# Redesigning a minibinder against a Lachnospiraceae PD-(D/E)XK nuclease superfamily protein

The surface covered by the binder was mostly β-sheet, with hydrophobic and aromatic side chains at its centre and charged loops and helices around the rim. It belongs to a PD-(D/E)XK nuclease superfamily protein from Lachnospiraceae, and the sequence may represent just one domain.

Target sequence: MPEDPDAGIVIEVKYAKEMKKLDAACETAMAQIKDKRYDEALRDEGRCDILAYGIAFCRKRCRVVGEKL

Starting 92-residue minibinder: GDRSSATVDLDEDPTIVIKLSSSRSGDSELRELELEDDDDEYIIKIKLRLPNGLIVEIRIRIPKDDDVDVAARGVINGNNIRLVDLDVSIIQ

A model of the two together, with the target as the first chain:
């Protein structure tokens, strides 16, 4: 049965082995969502908003970027 | 805004709120992030509020011995979650 497909949520997570790469890993996660066009299949389902989270961890530090595509 | 970001030290201030708004439904909030450090792997826990008000916890396992960019991607629409190498549970 179809659910209400108003919003789609895409999450990409990376783990950085070096703290100095944490911010870059987070931006890479978001860039991969856009580059791989993960949103296209969701839009084909009729979703008008795609909410994306790019997340990166290193040790006990985390960086998150959220973006409405 | 269209884009927001945060950086948090999980052992000092683990609470994070990133809110994204949908034009036709409610907001999505990424609310908590947690990292568990087990012998063979890291376990990342993500607590997310969906636009329909449900709260889900997404668990991601990352092996410590691999030089791998673990990519976990999912579609979350209430009960329609398709992810690779993830455990997902719904918390009311």

All structures and binding changes here came from a computational model that assessed predicted interfaces, and none was measured. Initially, the binder's first strand paired with the target strand running from C62 to G66, while its other strands lay over target residues such as Y53 and F57. Each round made replacements in the incumbent, the best binder up to that point.

## Round 1: D67Y/D69S

D67Y/D69S was predicted to be severely damaging. The two binder aspartates had only grazed target K17 and K14, respectively. Removing acids near lysines may have cost some attraction, but the variant had no reliable pose from which to judge either replacement.

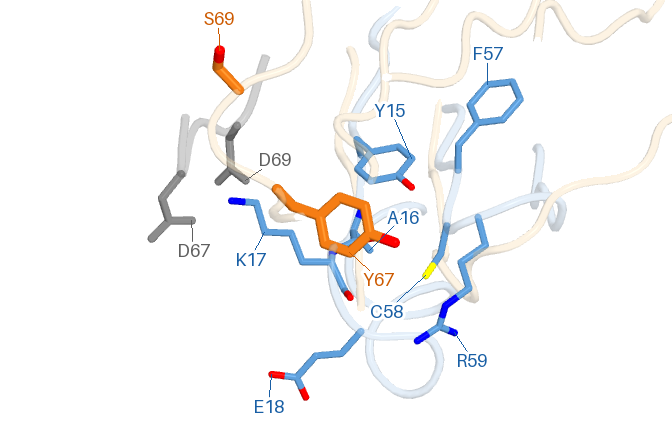
D67Y/D69S laid onto the earlier pose near target Y15, K17 and F57, with old side chains gray, new ones orange and target residues blue. Only one of the repeated predictions is pictured each time, with dashes for its possible hydrogen bonds; some don't hold up in repeat predictions, and the text doesn't count them.

## Round 2: R73I/G74F

With R73I/G74F, predicted binding was stronger, and the variant became the incumbent. Binder I73 kept the arginine's packing against target Y38 and added E12. Where glycine had made only glancing contact, F74 formed a backbone hydrogen bond with target I11. Both new residues suit β-structure, so together they may have steadied the sixth strand against the target's edge.

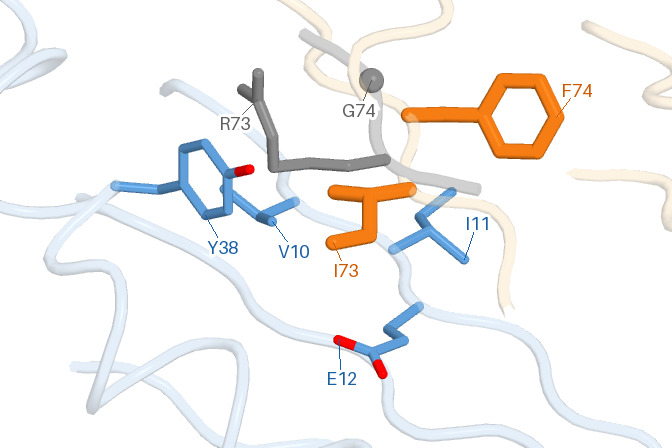
R73I/G74F beside target V10, I11, E12 and Y38.

## Round 3: V75A

V75A was expected to enhance affinity and was carried forward. Valine had packed against target Y38 and L42, whereas alanine only brushed A7, L42, E45 and R47. Elsewhere, binder I18, L33 and I62 gained packing on target Y53, I55 and V13, respectively. The smaller side chain may have let the whole sheet settle more comfortably.

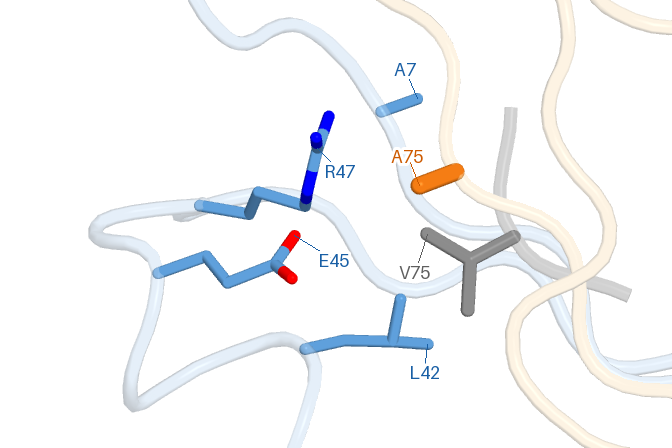
V75A, with the old binder laid onto the new pose, near target A7, L42, E45 and R47.

## Round 4: S25D/I76L

The modelled interaction got weaker with S25D/I76L. Binder S25 had hydrogen-bonded to target D6, and aspartate, perhaps repelled, held no stable contact. L76 stayed paired with target A7 but lost isoleucine's packing on D6 and I9 and its backbone bond to D6. Either loss could have mattered.

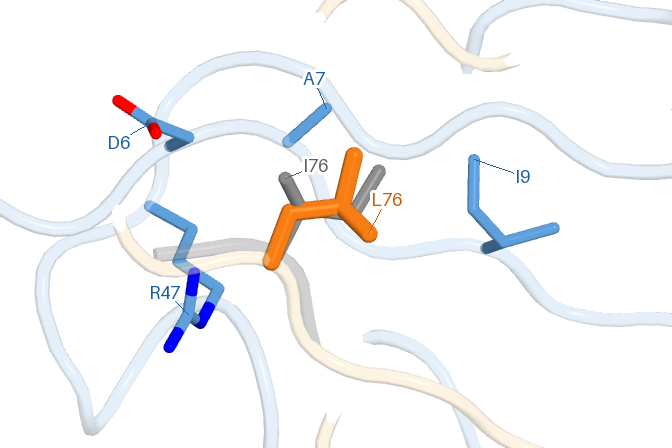
I76L among target D6, A7, I9 and R47.

## Round 5: A6V/I44L

A6V/I44L was expected to reduce affinity. Binder position 6 kept its backbone bond to target V64, and position 44 still packed on V13, so the direct contacts explained little. Binder I16 and I46 did lose their packing on target V64 and I55, perhaps through subtle crowding.

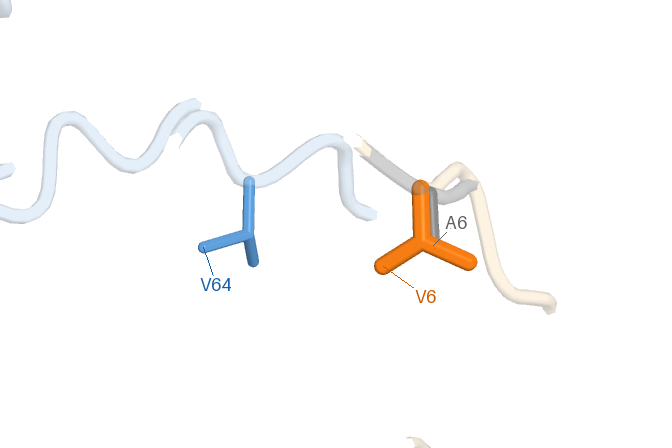
A6V next to target V64.

## Round 6: D9P/L35K

Predicted binding was far weaker for D9P/L35K. Proline removed the incumbent's salt bridge to target R61 and, lacking an amide hydrogen, probably disturbed the first strand. Binder L35 had packed on target F57 and made a backbone hydrogen bond to K60. Lysine traded these for a bond to the R59 backbone, bringing positive charge to an already basic loop.

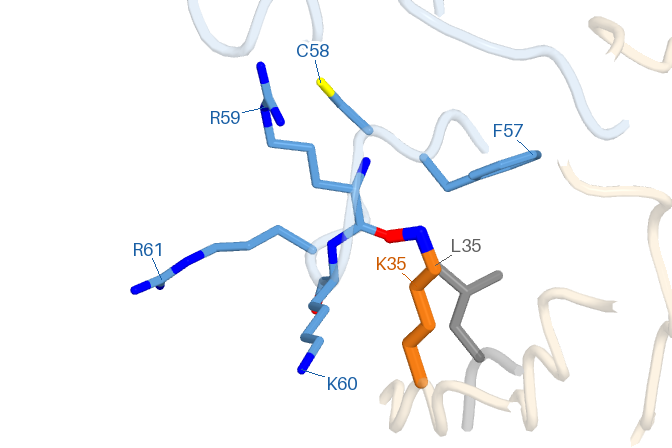
L35K beside target F57, R59, K60 and R61.

## Round 7: D2H/L20V

D2H/L20V was predicted to be damaging. Histidine lost the backbone pairing with target K68 at the tip of the first strand. Binder L20 had reached across target L51, Y53, G66 and E67, while valine, presumably too short, held none of them.

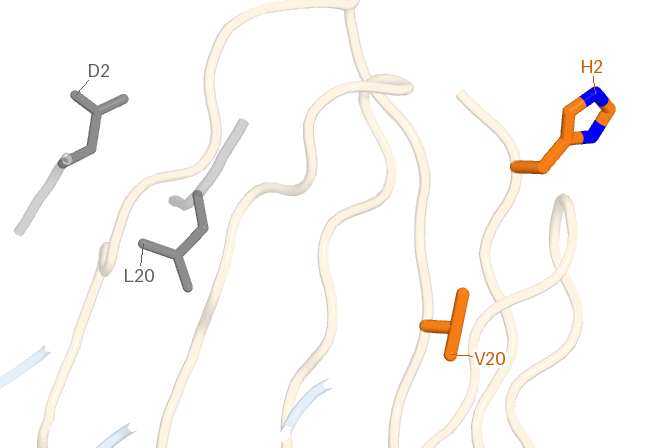
D2H/L20V, with the old binder laid onto the new pose and no target residue close enough to draw.

## Round 8: L35M/L48S

For L35M/L48S, the modelled interaction got weaker. Methionine barely reached target F57, on which leucine had packed, and the small, polar serine gave up packing on target Y53. Binder S28 also lost its hydrogen bond to that tyrosine. Both aromatic rings thus had less cover, a plausible cause.

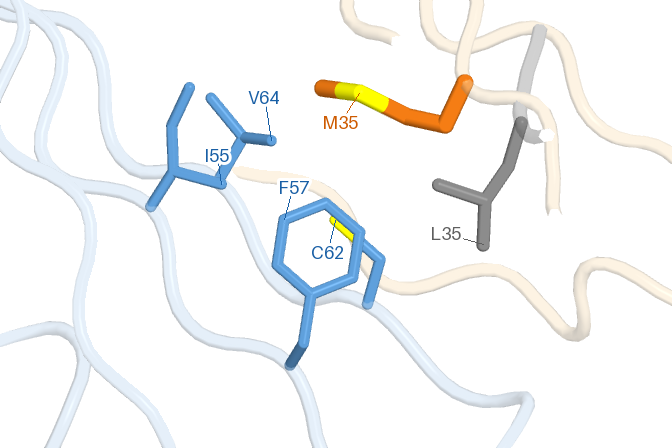
L35M, with the old binder laid onto the new pose, near target I55, F57, C62 and V64.

## Round 9: I44R

I44R alone was expected to reduce affinity sharply. Isoleucine had packed on target V13, whereas arginine lay against F57 and hydrogen-bonded to the R59 backbone. The pose shifted, and binder D2 and T7 lost their hydrogen bonds to target K68 and R63. This hydrophobic patch apparently could not accommodate a long, charged side chain in the existing arrangement.

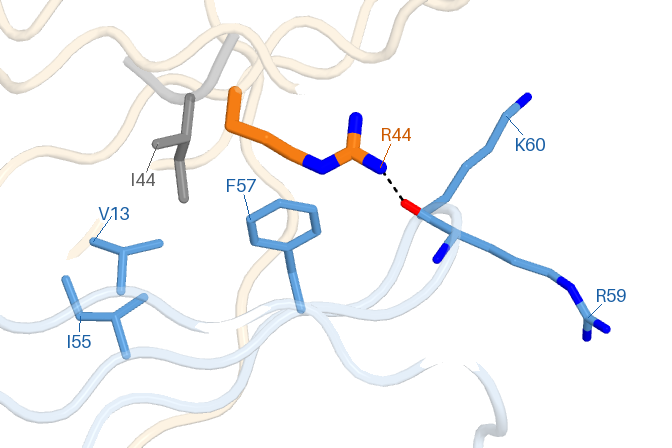
I44R among target V13, I55, F57, R59 and K60.

## Round 10: I44L/D67E/D69S/I91N

I44L/D67E/D69S/I91N was predicted to be advantageous and became the incumbent. Binder L44 packed on target I55 as well as V13. S69 gave up aspartate's salt bridge to target K14, but kept the hydrogen bond to Q32 and turned a like-charge approach to E12 into a hydrogen bond. N91 also bonded to target Q32, which isoleucine had scarcely touched. Position 67 made no stable contact before or after.

No single replacement could take the credit. Still, I44L and D69S had each appeared in a losing pair, so their effects evidently had to be read in context.

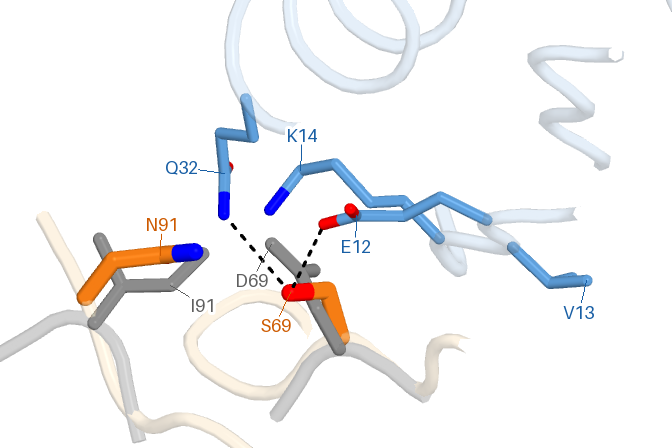
D69S and I91N near target E12, V13, K14 and Q32.

## Round 11: A75D

Predicted binding was weaker after A75D. Unlike the lightly touching alanine, aspartate formed a salt bridge with target R47, but it also sat close to E45, and binder N77 lost its hydrogen bond to R47. Together with round 3, this suggested that the site preferred a small, neutral residue.

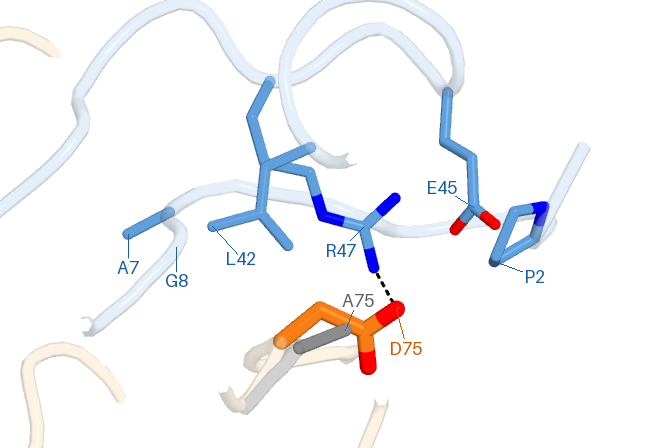
A75D surrounded by target A7, L42, E45 and R47.

## Round 12: S69L/A72E

S69L/A72E was predicted to be highly damaging. Leucine could not reproduce serine's side-chain hydrogen bonding near target E12 and Q32, and glutamate put a charge where binder A72 had paired with I11. These explanations remained tentative, because no trustworthy pose emerged.

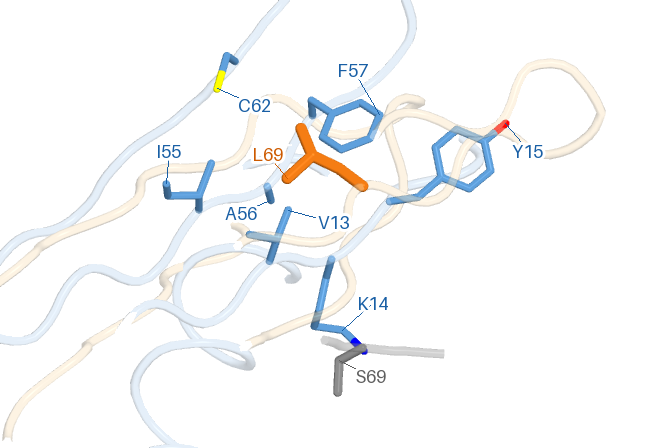
S69L laid onto the earlier pose near target V13, K14, Y15 and F57.

## Round 13: I18S/L30Y

The modelled interaction got much weaker with I18S/L30Y. Binder I18 had packed on target Y53 and V64, and L30 on Y53, but neither new residue kept a stable contact. Hydrogen bonds from binder S22 to target D49 and from S28 to Y53 also went. Serine was probably too small and polar here, and tyrosine possibly too bulky.

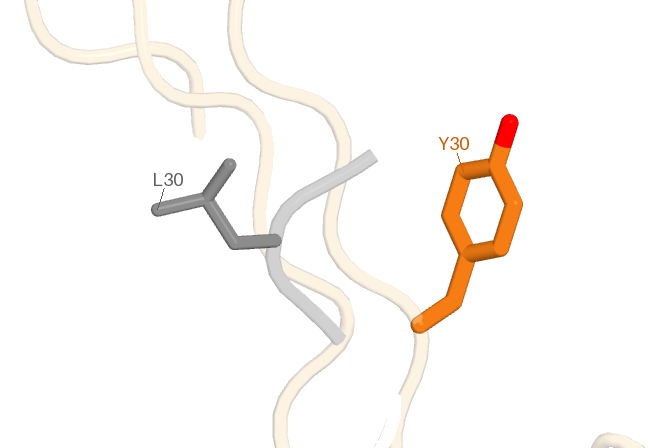
L30Y, with the old binder laid onto the new pose and no target residue within drawing range.

## Round 14: D2N/L33E/I60F/N77F

D2N/L33E/I60F/N77F was expected to reduce affinity. Binder F60 packed on target I11 and V13, which isoleucine had only skimmed. However, N2 lost the backbone bond to target K68, E33 the packing on C62, and F77 the hydrogen bond to R47. These scattered losses seemingly outweighed the added hydrophobic contact.

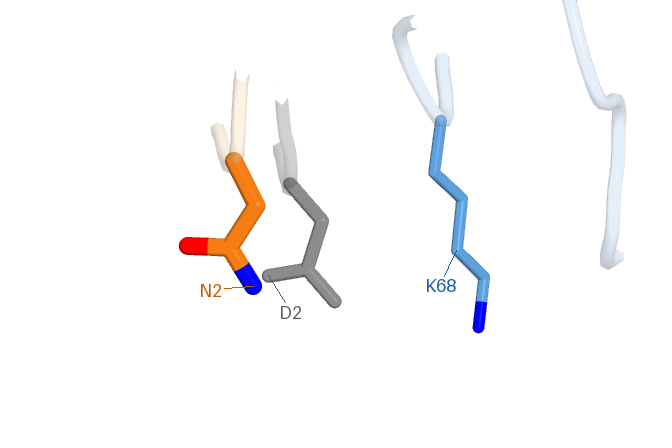
D2N beside target K68.

## Round 15: L10I/D66H

L10I/D66H gave weaker predicted binding. Isoleucine retained the backbone bond to target K60 and packing on C62, but no longer packed on K60. Binder D66 had rested against target Y15 and formed a salt bridge with K17. Histidine, lacking the negative charge, merely grazed Y15.

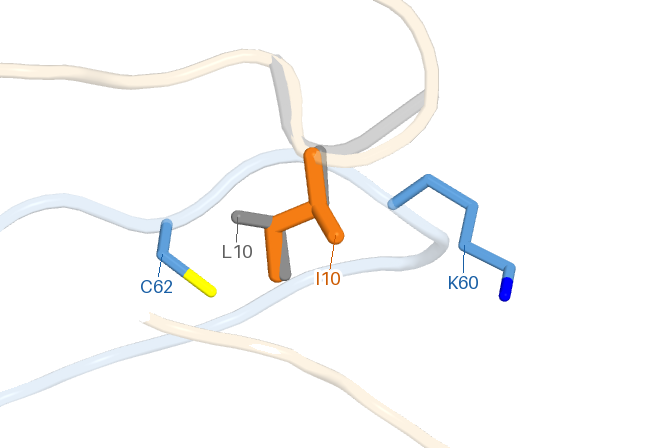
L10I next to target K60 and C62.

## Round 16: L10V/D11P/I18L/D87Q

L10V/D11P/I18L/D87Q was predicted to be damaging. Binder V10 kept only its backbone bond to target K60, losing packing there and on C62, and P11 largely withdrew from K60. Q87 still packed on target Y38 but lacked aspartate's hydrogen bond. L18 preserved the contacts with target Y53 and V64, making it the least obvious cause.

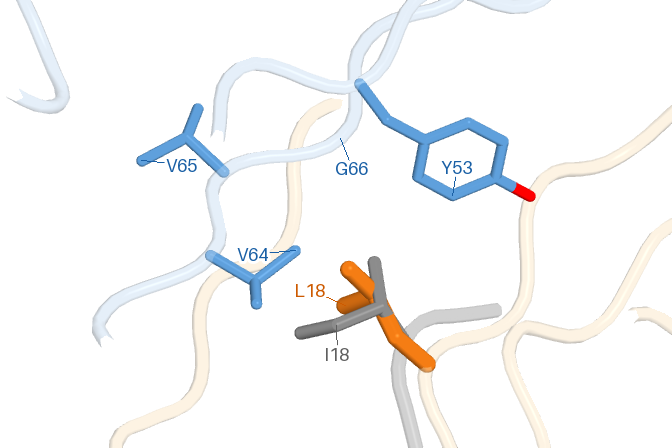
I18L near target Y53, V64, V65 and G66.

## Round 17: F74Y

F74Y was predicted to be tolerated, with essentially no change, so the incumbent stayed. Binder position 74 by now paired with target I9 rather than I11, and both aromatic residues made that backbone bond. The added hydroxyl apparently offered little.

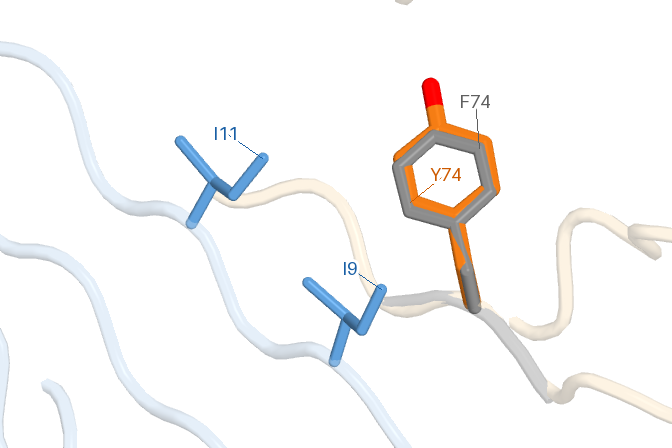
F74Y beside target I9 and I11.

## The resulting design and the target's preferences

The best design came from round 10 and carried I44L/D67E/D69S/R73I/G74F/V75A/I91N. Its predicted binding was far stronger than that of the starting binder, and its interface was modelled with confidence.

Final sequence: GDRSSATVDLDEDPTIVIKLSSSRSGDSELRELELEDDDDEYILKIKLRLPNGLIVEIRIRIPKDDEVSVAAIFAINGNNIRLVDLDVSINQ

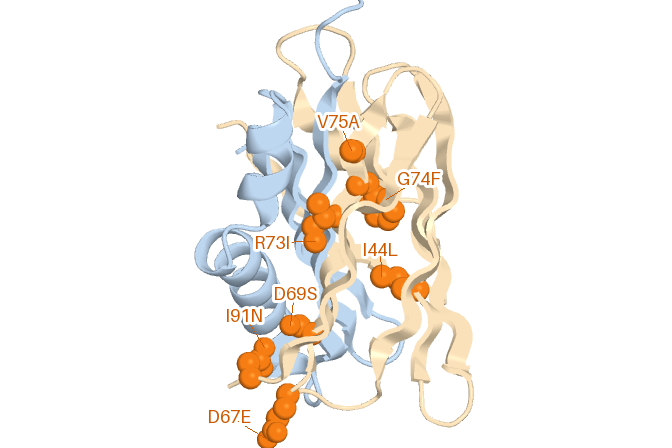
The whole final complex, with the target pale blue, the binder pale orange and side chains that differ from the start as orange spheres.

The predictions favored a binder that paired with both edges of the target's sheet. Binder residues 2 to 10 ran along target K68 to K60, and residues 70 to 76 along V13 to A7. In the latter strand, I73 against target Y38 and L42, an aromatic residue at 74 and a small, neutral one at 75 did well.

Between those edges, the models favored aliphatic side chains with enough reach: binder I18, L20, L30 and L48 around target Y53, L10 and L33 on C62, L35 on F57, and L44 on V13 and I55. At the rim they favored matched polar partners, with binder D9 at target R61, D66 at K17, S69 at E12 and Q32, N91 at Q32, N77 at R47 and D87 at Y38.

The clearest things to avoid, each tested alone, were arginine at binder position 44 and aspartate at 75. Combined replacements also argued, less directly, against proline in the first strand, loss of D2, and shorter or more polar side chains over the target's hydrophobic centre.